Client: My target is an ESAT-6-like protein from Clostridiaceae. The site is a helical surface where greasy side chains lie among charged ones. How does a binder cover the former while accommodating the latter?

Target: MEGQLKVTPQDLISTSSDFRGKGNSVQSLTQEMLSLVAGLSGSWEGDASGAYTKKFADLSGDITKINNKIKEHVEDLQEMARQYQTAEDANTEAHNAMSSTYID

Starting minibinder: DDDVKAFIRFYDDIGDLIVELRENGGMKISKETKKKFARILSSIRSLVSALDPDDDDKEYIEDALNRLIRVILEN

Here is the predicted structure of the unmutated complex.
């Protein structure tokens, strides 16, 4: 338990699942923030000023970038888990082949 | 790096939007709305910590968050 010095595929899968959960939370919170900010202008009669419209689009784009980056990290962790599993499977096959050969 | 920049822009763009609404809309942020901002930002801050950015990146993100909090409180 304590003292493990290497990362396992199961560790990466668990980490990616936790990260996905945190990402869903960030997505919800950033959408709530966007709604809160949009609500500040509601009674203001949605002034179509270019500056407001641009800043709102910039904020909406920031939220998209954050959520895309989180998805990319989840995908990266899942790919790392697949690579570790493949390497472990190859090592196991090599060890099994050596054992069954009994060369030596 | 890109994740840090995205969070910094997120905080700064919220602040810029609030300033724009105040200057062009005459908006004031109610005490209740400030509480909502604080709760959402505190939750996002906790999630950013859980994403485990390095120490320098944490400082940059925290600086941006502090700038946003100042904007909210000054309105």

Consultant: We can compare each round of binder mutations with the reference, the best design so far. Structures and binding outcomes here are all predictions, with no measurements behind them.

Client: The binder's I14, in helix 1, rests against target M33 and L59. Would I14P help or hurt?

Consultant: Hurt, severely, in the prediction. No credible complex emerges. Proline lacks a backbone NH and probably distorts the helix.

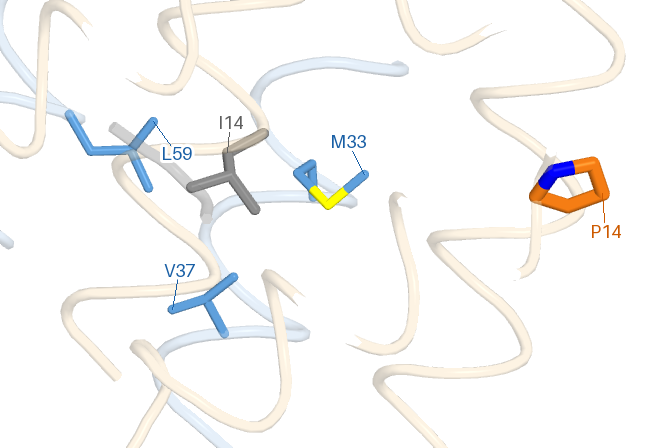
I14P overlaid on the earlier pose near M33 and L59, with the old side chain gray, the new orange and target residues blue. The close-ups each come from a single predicted structure, whose polar contacts are dashed; the text goes by what most predictions agree on, which may be fewer bonds.

Client: Binder D3 touches target K69 and hydrogen-bonds to H73, while E20 meets target Y52 and L51 meets target F19. How do D3P, E20Q and L51A affect the favourability of binding?

Consultant: The predicted favourability drops sharply, and the pose is uncertain. Alanine may leave F19 uncovered, but the mutations can't be separated.

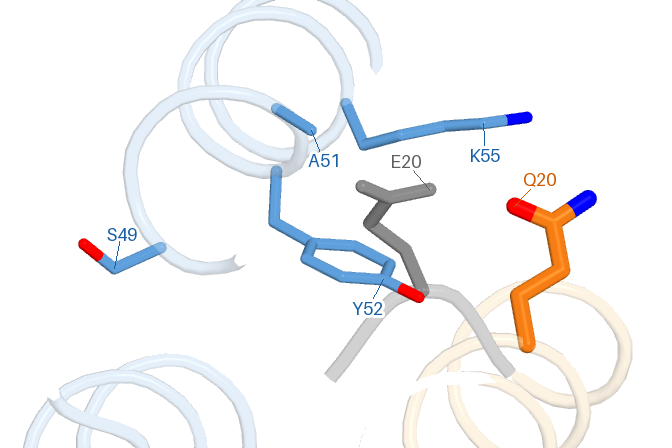
E20Q beside target Y52 and K55.

Client: Binder F7 touches target I66, and F10 reaches target T30, M33, L59, I63 and I66. I need something at least as good as the reference. Does D3N with F7H and F10Y qualify?

Consultant: No, it is predicted to fall far short, with no reliable pose. Polar ring groups may suit this greasy patch poorly, though D3N could contribute.

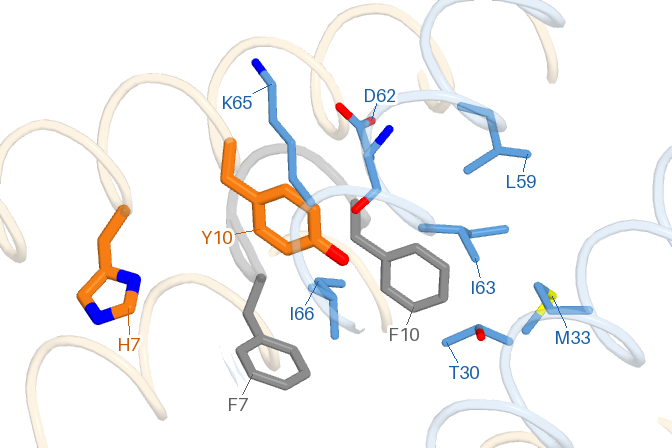
F10Y and F7H overlaid on the earlier pose near target M33, L59 and I66.

Client: In helix 2, binder I40 lies against target L29, E32 and M33. Is I40N a help or a hindrance?

Consultant: A large hindrance, as modelled. Asparagine still touches L29 and M33 and hydrogen-bonds to L29's backbone, but that apparently can't repay putting an amide among hydrophobic neighbours.

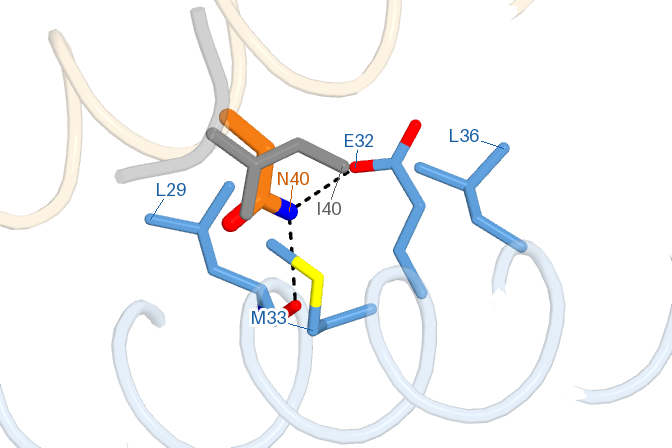
I40N among target L29, E32 and M33.

Client: Binder L21, late in helix 1, contacts target L40, S41, W44 and Y52. What does L21V do to favourability?

Consultant: The computed favourability rises, making this the reference. Valine keeps only L40 and Y52, so perhaps a shorter side chain lets the helix settle more comfortably.

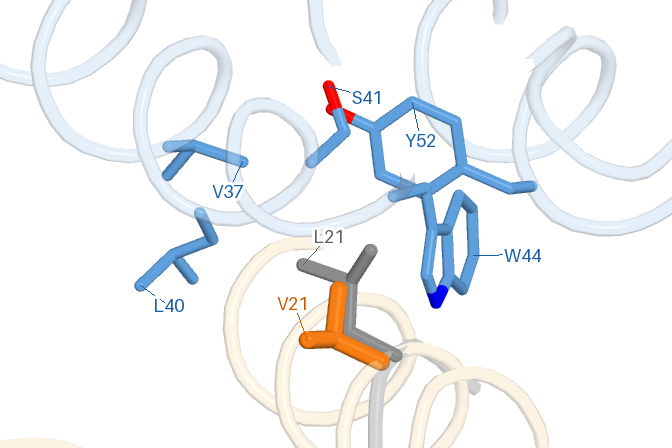
L21V near target L40, W44 and Y52.

Client: With V21 on target L40 and Y52, does V21M at least match the reference?

Consultant: No, it is expected to bind far worse, and its placement is unresolved. As valine also beats leucine, this spot seems to prefer compactness.

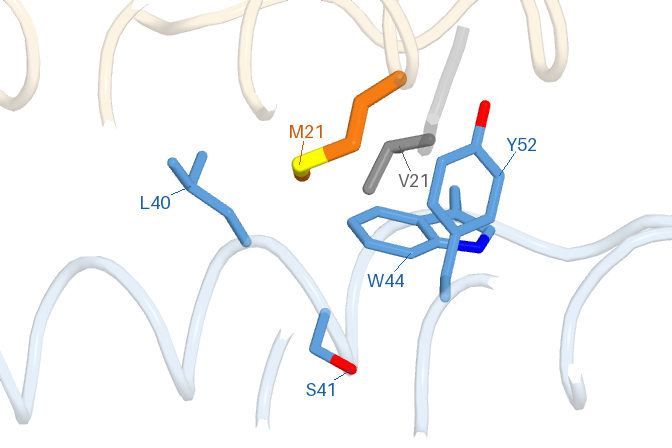
V21M near target L40 and Y52.

Client: Binder D2 forms a salt bridge with target K69, D3 contacts K69 and H73, and D13 touches target L59 near the like-charged D62. Would D2E, D3L and D13R help?

Consultant: They hurt badly in the prediction, leaving no dependable pose. Arginine near D62 looks sensible, so simple charge matching doesn't explain this.

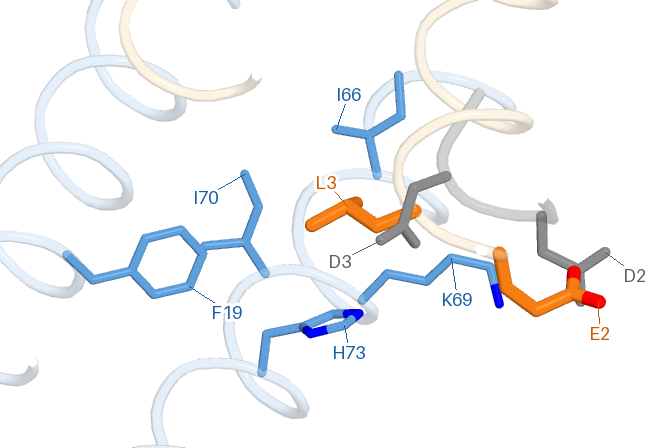
D3L and D2E near target I66, K69 and H73.

Client: Binder L17 nestles among target V37, Y52, K55, F56 and L59, and binder R39 pairs with target E32. How does favourability respond to L17E plus R39E?

Consultant: It plunges in the model, with no convincing complex. Burying a carboxylate and turning a salt bridge into repulsion are both plausible causes.

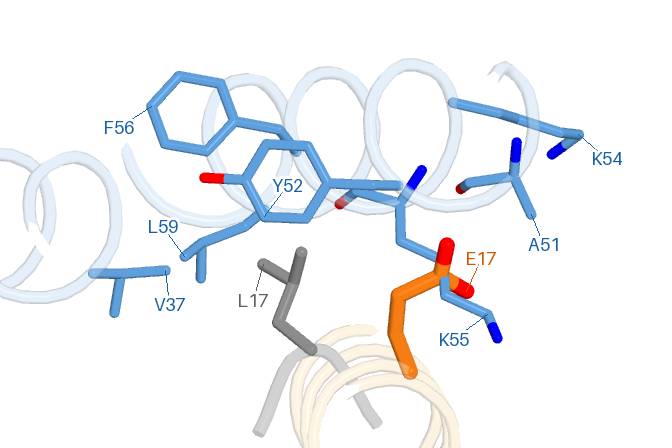
L17E overlaid on the earlier pose among target Y52, F56 and L59.

Client: Binder A6 in helix 1 touches target K69, and T33 in helix 2 touches target L36. Does A6L with T33E clear the bar?

Consultant: No, it is predicted to miss widely. Without a trustworthy pose, the contacts offer no explanation.

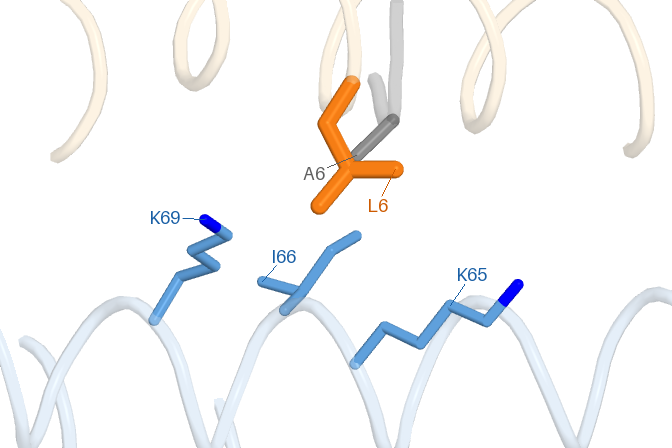
A6L near target K65, I66 and K69.

Client: Binder N24 meets target W44, F37 covers target M33, L36 and V37, and L51 sits on target F19. Would N24L, F37I and L51M help or hurt?

Consultant: Hurt, heavily, by prediction, and no clear pose forms. All the replacements are hydrophobic, so shape may matter as well as greasiness.

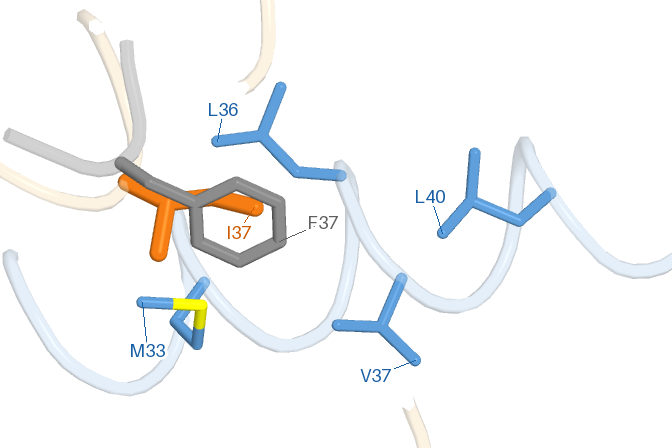
F37I near target M33, L36 and V37.

Client: Binder L47, in helix 2, lies across target K22, S25 and V26. How does L47N affect favourability?

Consultant: The predicted favourability falls steeply, with no settled pose. This reference may depend on leucine's hydrophobic contact to hold it in place.

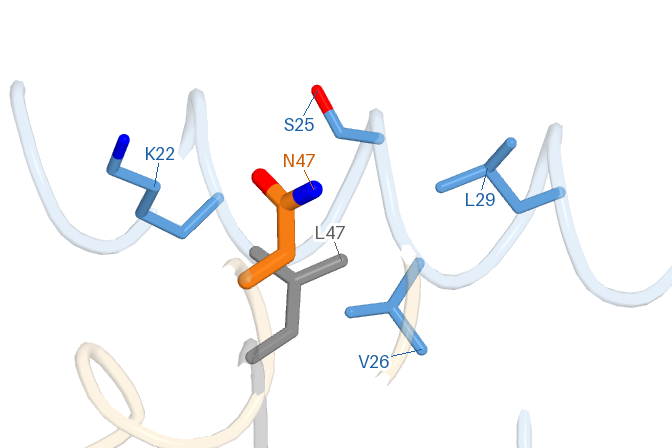
L47N near target K22, S25 and V26.

Client: Binder R9 sits near target K65, a like charge, and K36 touches target L36. Binder E20 contacts target Y52, hydrogen-bonds to S49 and forms a salt bridge with K55. Do R9Q, E20D and K36R together measure up?

Consultant: No, the variant is computed to be far weaker, its pose doubtful. Aspartate might be too short for glutamate's partners, but that isn't tested alone.

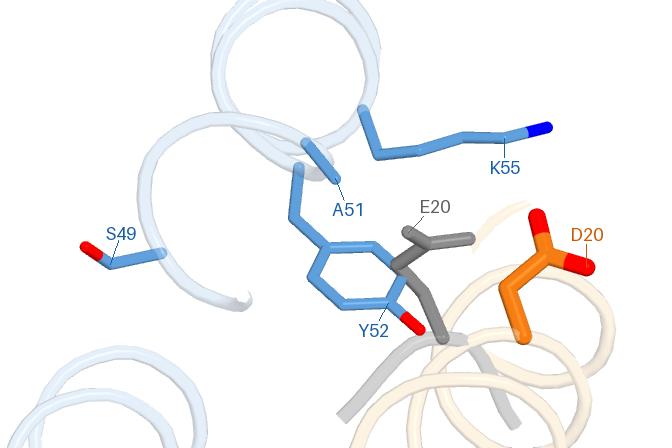
E20D near target S49, Y52 and K55.

Client: Would combining D3L, T33E and L47N help? The old residues touch the target at K69 and H73, at L36, and at K22, S25 and V26, respectively.

Consultant: It helps, in the prediction, and becomes the reference. Binder L3 now contacts target I66, I70 and H73, E33 meets target L40, and N47 keeps K22 and V26. Each mutation appeared in an earlier losing variant, so context matters. Leucine's new hydrophobic contacts may offset those lost at position 47, though no single mutation can claim the gain.

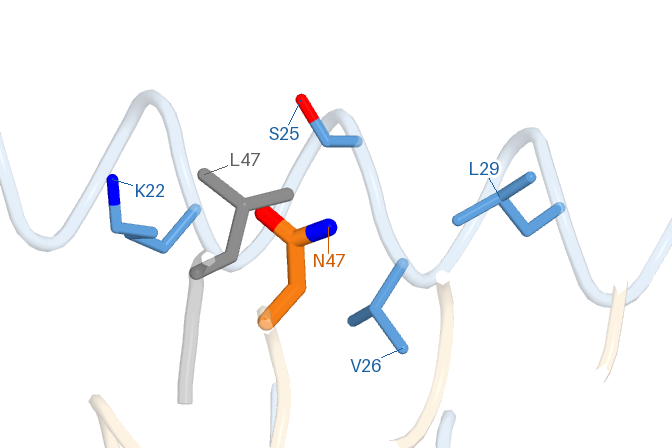
L47N beside target K22 and V26.

Client: Binder A6 now touches target I66, and A50, late in helix 2, touches target K22. What happens to favourability with A6L and A50P?

Consultant: It is expected to go up, and both carry forward. L6 spans target K65 and I66, while P50 stays against K22. Leucine may extend the hydrophobic patch beside binder L3, but it lost earlier in another background, and proline's share is unknown.

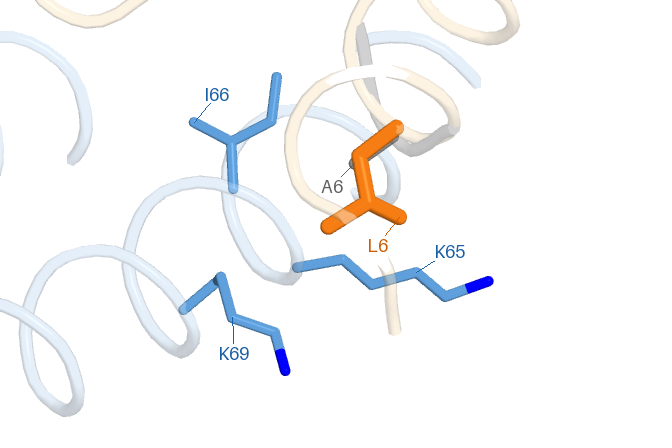
A6L against target K65 and I66.

Client: Binder D16 touches target K55, L17 contacts target Y52, K55, F56 and L59, and F37 covers target L36, V37, L40 and F56. Does D16N with L17Y and F37V hold the standard?

Consultant: No, its predicted binding is plainly weaker. N16 only grazes K55, Y17 trades Y52 for target V37, and the binder's new valine reaches just M33 and L36. Lost aromatic packing and a lost charge attraction could both contribute.

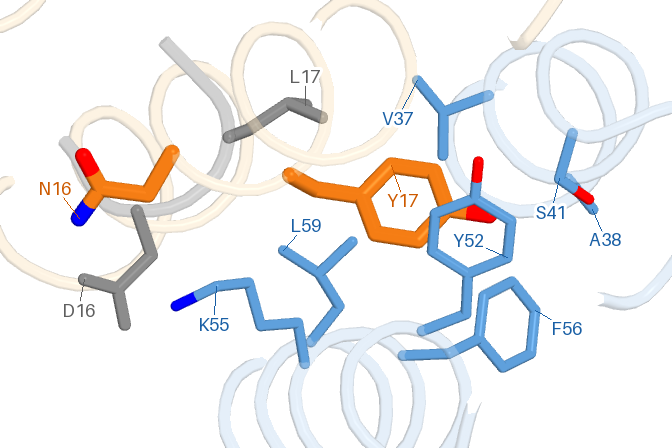
L17Y and D16N near target Y52, K55 and F56, with the old binder overlaid on the new pose.

Client: Binder L51 sits against target F19, K22 and I70. Would L51E help or hurt?

Consultant: Hurt, greatly, as modelled. Glutamate leaves F19 and I70 and merely brushes K22. A nearby lysine seems poor compensation for losing hydrophobic packing.

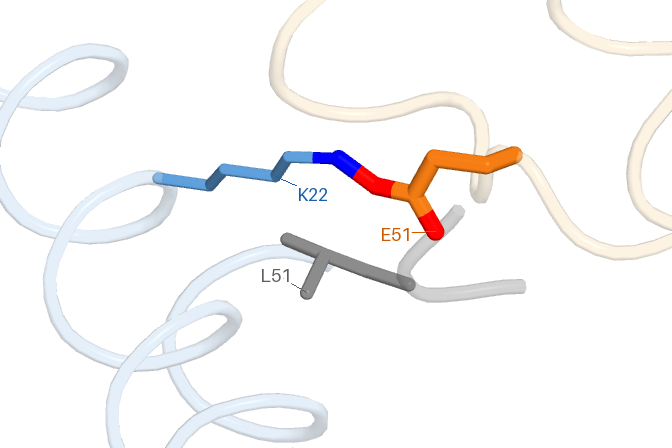
L51E near target K22, with the old binder overlaid on the new pose.

Client: Which design comes out best?

Consultant: The one carrying D3L, A6L, L21V, T33E, L47N and A50P. It is predicted to bind far better than the start, with a confidently modelled interface.

Final binder: DDLVKLFIRFYDDIGDLIVEVRENGGMKISKEEKKKFARILSSIRSNVSPLDPDDDDKEYIEDALNRLIRVILEN

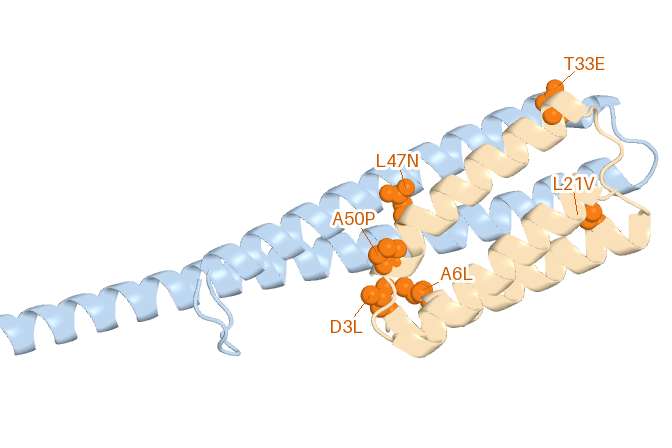
The whole final complex, with the target pale blue, the binder pale orange and mutated side chains as orange spheres.

Client: So what does this target want?

Consultant: The predictions favor hydrophobic coverage from two helices. On binder helix 1, L3, L6, F7 and F10 gather around target I66, L17 meets target Y52, F56 and L59, and compact valine suits position 21. On helix 2, F37 covers target L36, V37, L40 and F56, I40 meets target M33, and L51 covers target F19 and I70. The evidence is firmest at binder positions 21, 40 and 51, each changed alone. Polar pairings, such as binder E20 with target K55, complement that core.

The models argue against proline at binder position 14, long side chains at 21, and polar replacements like asparagine at 40 or glutamate at 51. Asparagine at 47 succeeds only alongside other changes, so judge each mutation in its own background.